# Side-chain choices in a minibinder against a Sphingomonadales antitoxin protein

The target is a toxin-antitoxin system antitoxin component family protein from Sphingomonadales: MSVERIQELLGGEGLTGPLHNERDIVRLVRRGLPTQAVDHFLSTSGISFNALEPKVLSLRTFKRRKKLEQLLEQDESDRMLRVVGIVAAAEETFGSAEKAQEWLNRCSRALDGETPIAMADTDRGARAVEALLGRIGHGIAA

The starting design is a 64-residue minibinder: DILEEQARILREIIASLYRRINEAAARARRQGYATPAEEREHARLERLFWEAIETYLEVMAAME

Co-folded model of the target and the binder:
Amino acid sequence: MSVERIQELLGGEGLTGPLHNERDIVRLVRRGLPTQAVDHFLSTSGISFNALEPKVLSLRTFKRRKKLEQLLEQDESDRMLRVVGIVAAAEETFGSAEKAQEWLNRCSRALDGETPIAMADTDRGARAVEALLGRIGHGIAA
Amino acid sequence: DILEEQARILREIIASLYRRINEAAARARRQGYATPAEEREHARLERLFWEAIETYLEVMAAME
Repeated sequence: MSVERIQELLGGEGLTGPLHNERDIVRLVRRGLPTQAVDHFLSTSGISFNALEPKVLSLRTFKRRKKLEQLLEQDESDRMLRVVGIVAAAEETFGSAEKAQEWLNRCSRALDGETPIAMADTDRGARAVEALLGRIGHGIAA
Repeated sequence: DILEEQARILREIIASLYRRINEAAARARRQGYATPAEEREHARLERLFWEAIETYLEVMAAME
């Protein structure tokens, strides 16, 4: 998983602070994401807010935090980073943001008909998606 | 060993389709357009690619 790509998806060092390793991501989650980082992620990844609502991030809560210039709470930030991490991993696996977006939004028989992005609403679902990406990466690299 | 052979074959198919899809995209970028026939073939390759991905994941799961 590319920490550098996660930083880019979230709008760069100016919004996330420097990210060099997983520990920096933990610190970012504990500190809280600015709403501008979420906006940048949505605009860059092609993920719609509908895909995040309500389990990853409620639209009502997000709008309120944006209006009040508040950081996301730790649990909100953790769930957001889970989604951002999956997008970054998919982009690395397919070597294409377009292919990653296509896969993330396709129903998969390996996920009992769910989309990969819908599975990211839980930690275990996100782990299952990451496992599938690992397998796909082996298939493409052949 | 049947599943392992299927996985090997599917990896080869996936890699081939991926290369052909990328080559078609690169050609369209150089030309600035794609003909309707080229668009249909690209769409066909993408459908085959995604089905091959799904089948490969099923084979890998069965090997667990």

All structures and binding outcomes described here come from computation, not measurement.

The site on the target combines hydrophobic residues (Phe94, Trp103, Leu132, Ile136, Ile140) with charged ones (Glu98, Lys99, Glu102, Arg106, Arg109, Arg135). The binder's first helix meets target Phe94 and the stretch from Gly139 to Ala142. Its second helix crosses the hydrophobic surface and the target loop that carries Ser108 and Arg109.

1. With glutamate in place of both Pro36 and Thr55, predicted binding is essentially unaltered. Both positions lie on the second helix. Before and after mutation, position 36 makes no lasting contact and position 55 only grazes target Arg109. The starting design is kept.

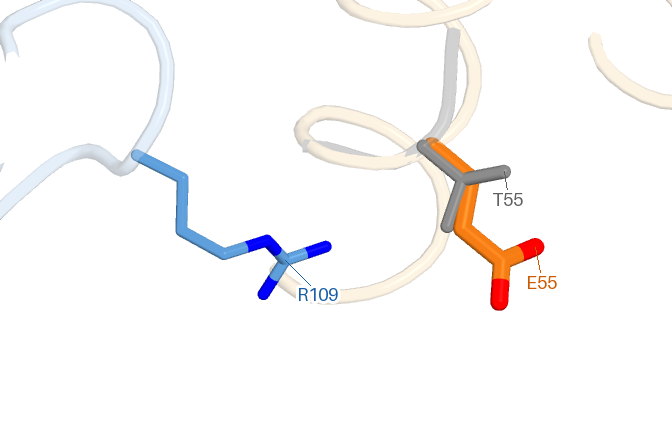
Glutamate in place of Thr55 near target Arg109, with the old side chain gray, the new one orange and the target blue. Each close-up shows one of several predicted models, with close polar atoms joined by dashes; only those that persist from model to model count as bonds in the text.

2. Putting histidine in place of Trp50 and glutamate in place of Tyr56 greatly weakens predicted binding. On the second helix, Trp50 lies against target Phe94, Lys99, Glu102, Trp103 and Arg106, and Tyr56 against target Arg135 and Gly139. The variant cannot be placed reliably, perhaps because it gives up two large aromatic surfaces.

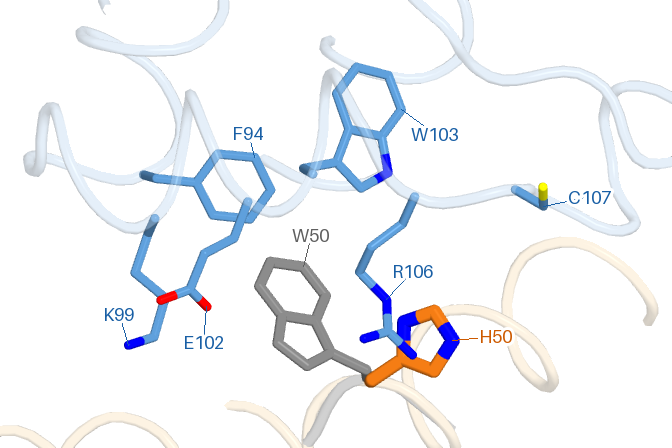
Histidine in place of Trp50, overlaid on the earlier pose, among target Phe94, Glu102 and Trp103.

3. For the variant with isoleucine in place of Arg11, leucine in place of Tyr18, asparagine in place of Trp50 and tryptophan in place of Glu54, computed binding strength shrinks sharply. No dependable complex emerges. The mutations remove the Trp50 ring, the Tyr18 hydroxyl and the Glu54 carboxylate that hydrogen-bonds to target Ser108 and the Arg109 backbone, so no single cause can be identified.

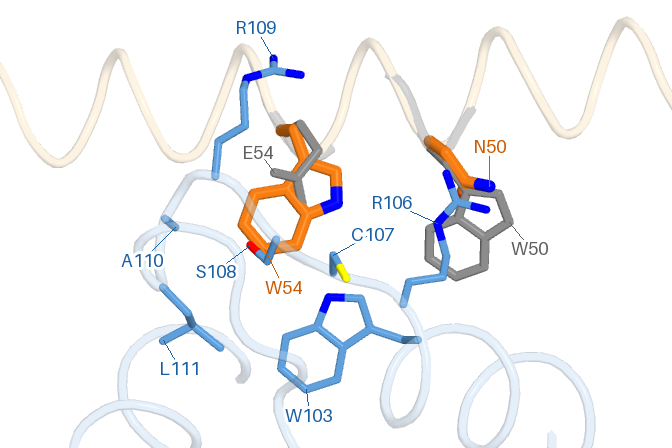
Tryptophan in place of Glu54 and asparagine in place of Trp50, overlaid on the earlier pose, near target Trp103, Ser108 and Arg109.

4. Valine in place of Ile21 and methionine in place of Glu54 are considered here: modelled binding worsens greatly, and the binder's position becomes uncertain. Ile21, on the first helix, only brushes target Lys99. The likelier cause is that methionine cannot reproduce glutamate's hydrogen bonds to the target loop.

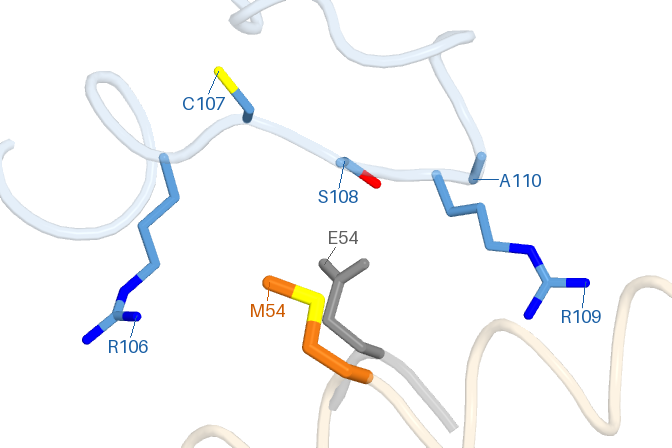
Methionine in place of Glu54, beside target Ser108 and Arg109.

5. With isoleucine in place of Glu46 and valine in place of Leu57, predicted binding is reduced. Position 46 loses its salt bridge to target Lys99. The shorter valine still reaches target Leu132 and Ile136, but no longer Ala110 or Arg135. New contacts from binder Tyr18 and Asn22 to target Lys99 apparently do not compensate.

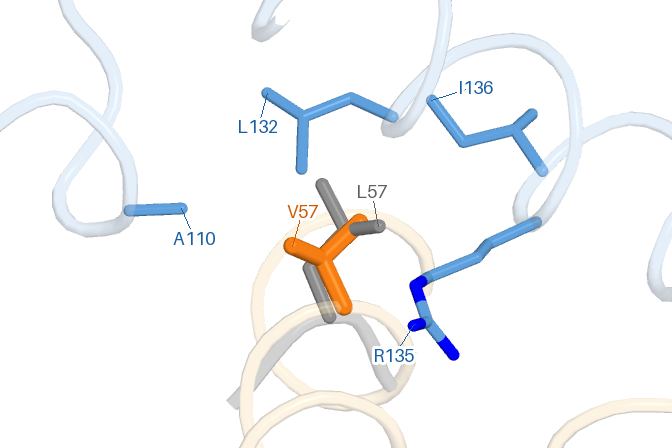
Valine in place of Leu57, among target Ala110, Leu132, Arg135 and Ile136.

6. Putting arginine in place of Ala15 and tyrosine in place of Trp50 greatly strengthens predicted binding. Where alanine hardly reaches the target, Arg15 hydrogen-bonds to the backbone of target Gly139 and rests on Ile140. Tyr50 keeps most of tryptophan's packing and hydrogen-bonds to the backbone of target Lys99 instead of to Glu102. Binder Tyr18 and Asn22 also engage target Lys99, and binder Ile53 meets target Phe94. Either mutation may contribute, and both are carried forward.

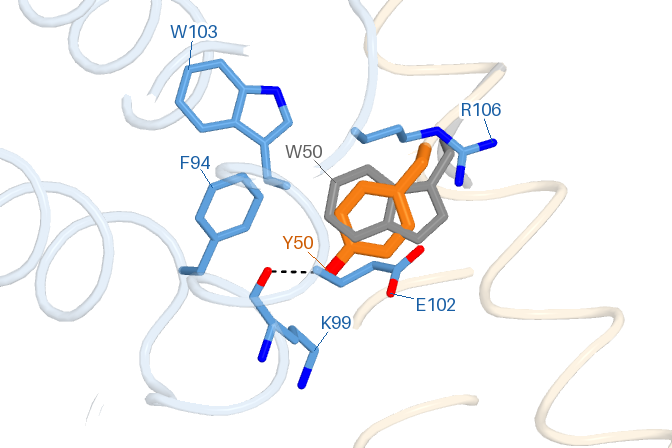
Tyrosine in place of Trp50, among target Phe94, Lys99, Glu102, Trp103 and Arg106.

7. For the variant with tyrosine in place of both Ile21 and Glu54, expected binding strength falls steeply. No reliable arrangement is found. A bulky ring probably cannot mimic the carboxylate at the target's Ser108 loop, although position 21 again changes alongside it.

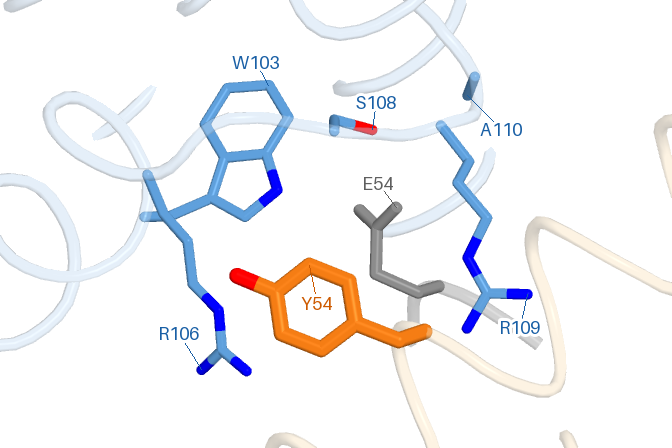
Tyrosine in place of Glu54, near target Arg106, Ser108 and Arg109.

8. Here the mutations are tryptophan in place of Tyr50 and glutamate in place of Thr55: predicted binding worsens. The hydrogen bonds from binder positions 50 and 22 to target Lys99 disappear, as does the contact of binder Ile53 with target Phe94. Since Glu55 appears harmless in variant 1, the result suggests that tyrosine suits position 50 better than tryptophan.

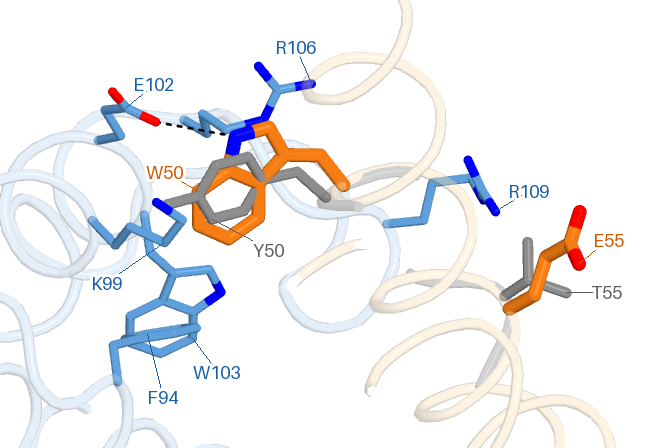
Tryptophan in place of Tyr50 and glutamate in place of Thr55, with target Lys99, Trp103 and Arg109.

9. With proline in place of Tyr18 and tryptophan in place of Ile53, computed binding is severely reduced, leaving no trustworthy complex. Tyr18 hydrogen-bonds to the backbone of target Phe94 and touches Lys99 and Ile140, while binder Ile53 fits against target Phe94 and Ile136. Proline may distort the first helix, and tryptophan may crowd the interface.

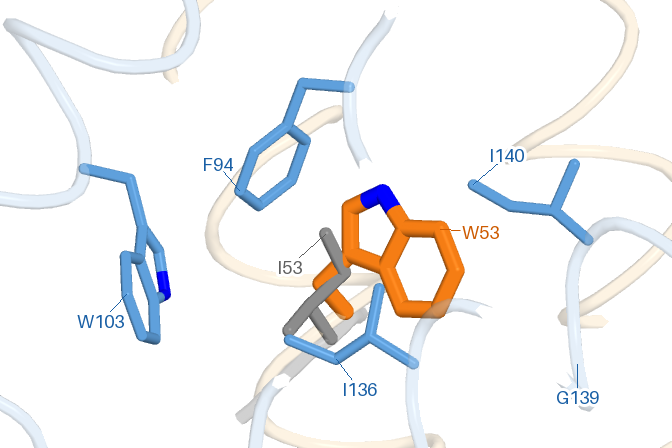
Tryptophan in place of Ile53, near target Phe94, Trp103 and Ile136.

10. Putting aspartate in place of Asn22 and tyrosine in place of Leu57 greatly weakens modelled binding. Asp22 turns a hydrogen bond with target Lys99 into a salt bridge. Tyr57 leaves target Arg135 but gains Trp103 and a hydrogen bond to the Leu132 backbone. These contacts do not readily explain the loss. The larger ring may displace the binder, whose Arg15 and Tyr50 lose contact with target Ile140 and Phe94, respectively.

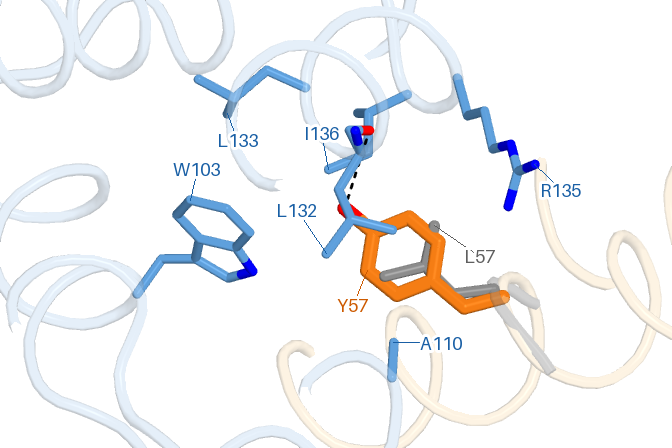
Tyrosine in place of Leu57, among target Trp103, Ala110, Leu132 and Ile136.

11. For the variant with methionine in place of Arg11, histidine in place of Asn22, valine in place of Phe49 and glutamine in place of Tyr56, predicted binding strength drops sharply. Arg11 and Tyr56 both touch target Gly139, Asn22 bonds to target Lys99, and Phe49 covers target Phe94. The variant has no convincing placement, and the effects cannot be separated.

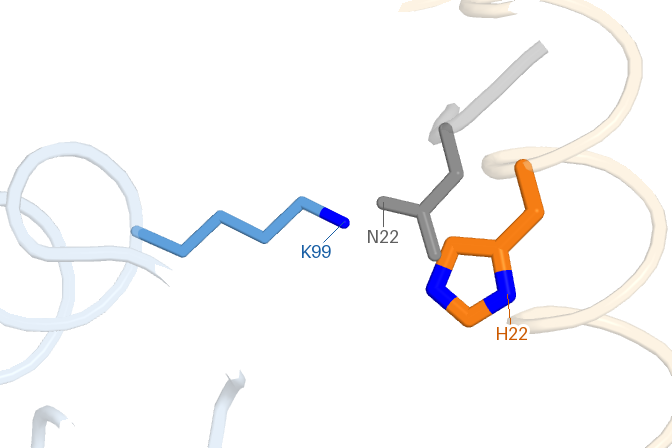
Histidine in place of Asn22, beside target Lys99.

12. Glutamate in place of Ala25 and leucine in place of Met60 are examined together: predicted binding improves. Glu25 forms a salt bridge to target Lys99, which alanine does not reach. Leu60 settles against target Arg135, which methionine only skims, plausibly using the arginine's hydrocarbon stem. Both mutations enter the best design so far.

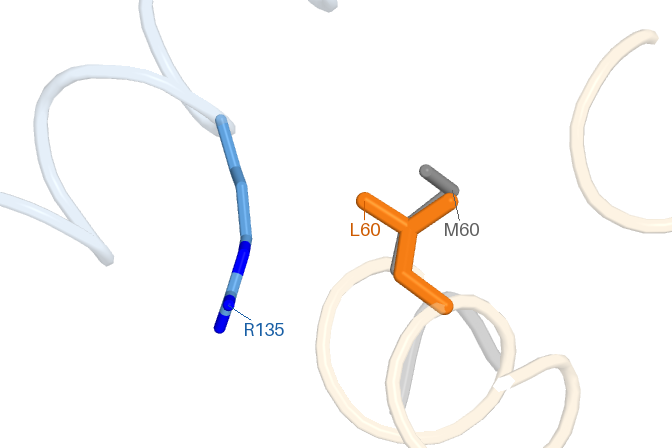
Leucine in place of Met60, beside target Arg135.

13. With serine in place of Asp1, isoleucine in place of Glu12, arginine in place of Gln31 and lysine in place of Glu46, computed binding is enhanced. None of the replaced residues holds a steady contact, and among the new ones only Lys46 does, forming salt bridges to target Glu98 and Glu102. Binder Tyr50 also gains a hydrogen bond to target Glu102, while losing Phe94. Charge pairing is the likeliest explanation, though it is not isolated. All four mutations are kept.

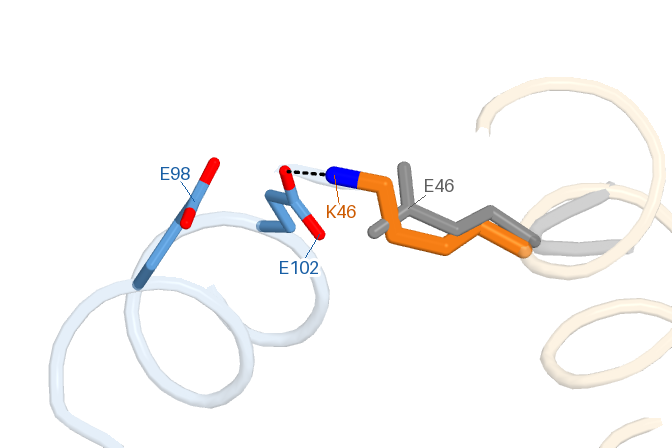
Lysine in place of Glu46, near target Glu98 and Glu102.

14. Putting leucine in place of Ala24 and aspartate in place of Tyr56 weakens predicted binding. Position 24 stays clear of the target. Asp56 trades packing against target Gly139 for a salt bridge to Arg135, and binder Ile14 parts from target Ile140. The ring's packing may be worth more than the added ion pair.

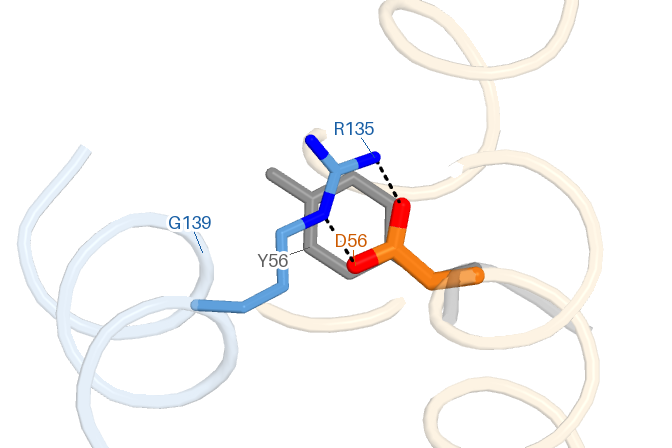
Aspartate in place of Tyr56, near target Arg135 and Gly139.

15. For the variant with glutamate in place of Lys46 and arginine in place of Tyr50, modelled binding strength shrinks greatly. Glu46 loses both salt bridges and puts negative charge beside target Glu102. Arg50 gives up tyrosine's hydrogen bonds and packs only against target Arg106, another positive residue. Repulsion probably compounds the lost packing.

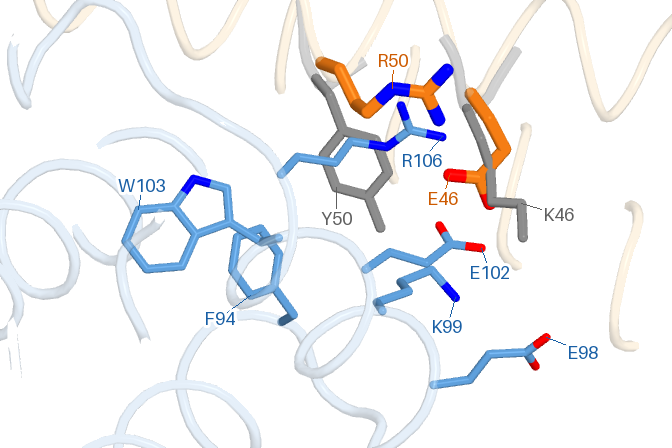
Arginine in place of Tyr50 and glutamate in place of Lys46, near target Glu98, Glu102 and Arg106.

16. This variant has lysine in place of Ile14, aspartate in place of Arg15, histidine in place of Glu25 and aspartate in place of Glu51: predicted binding worsens greatly. Lost are the packing of Ile14 on target Ile140, the hold that Arg15 now has on target Ile140 through Ala142, and the Glu25 salt bridge. Lys14 and Asp15 hydrogen-bond to the target backbone and Asp51 pairs with target Arg106, but these polar contacts seem poor substitutes.

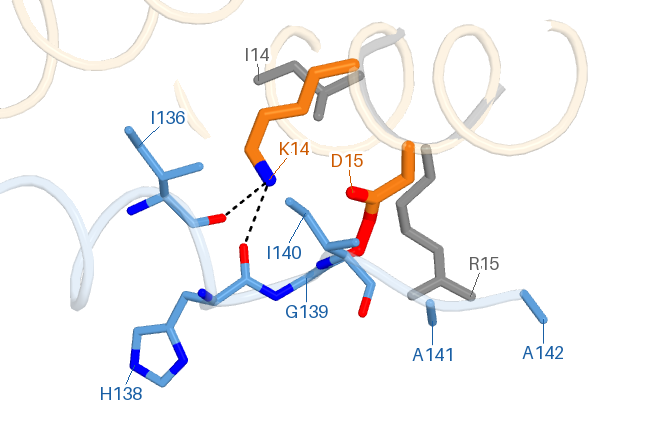
Aspartate in place of Arg15 and lysine in place of Ile14, near target Ile136, Gly139 and Ile140.

17. With glutamine in place of Lys46 and arginine in place of Glu58, expected binding is reduced. Neutral Gln46 no longer engages target Glu98 or Glu102, and Arg58 replaces a salt bridge to target Arg109 with a meeting of like charges. Either change could account for the decline.

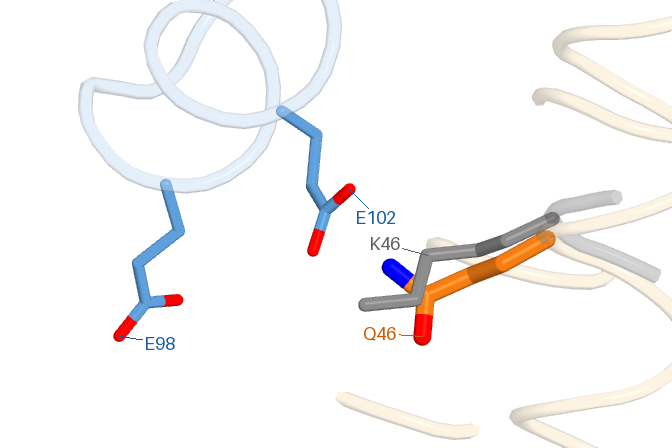
Glutamine in place of Lys46, near target Glu98 and Glu102.

The best design overall is variant 13, which has a confidently modelled interface and is predicted to bind far better than the start: SILEEQARILRIIIRSLYRRINEAEARARRRGYATPAEEREHARLKRLFYEAIETYLEVLAAME

It carries Ser1, Ile12, Arg15, Glu25, Arg31, Lys46, Tyr50 and Leu60.

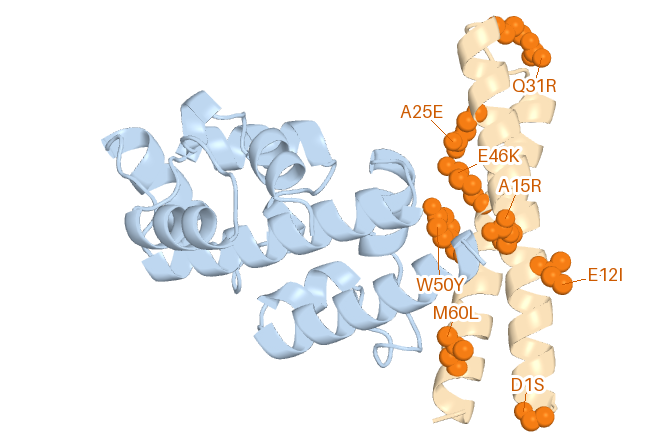
The final complex, with the target pale blue, the binder pale orange and side chains that differ from the start as orange spheres.

The predictions favor a binder that covers the target's hydrophobic surface with Ile14, Tyr18, Phe49, Tyr50, Ile53 and Leu57. Size appears to matter: tyrosine is preferred to tryptophan at position 50, and leucine to valine or tyrosine at 57. Binder Tyr56 and Leu60 extend the packing to target Gly139 and Arg135.

Around this core, they favor polar groups matched to their neighbors: Glu54 for the target's Ser108 loop, Arg15 for its C-terminal backbone, Asn22 and Glu25 for its Lys99, Lys46 for its Glu98 and Glu102, and Glu58 for its Arg109. They disfavor hydrophobic or aromatic residues at binder position 54, proline within the first helix, charges in place of packing residues, and like-charge pairings at 46, 50 and 58. Because every variant combines mutations, each of these preferences remains an inference.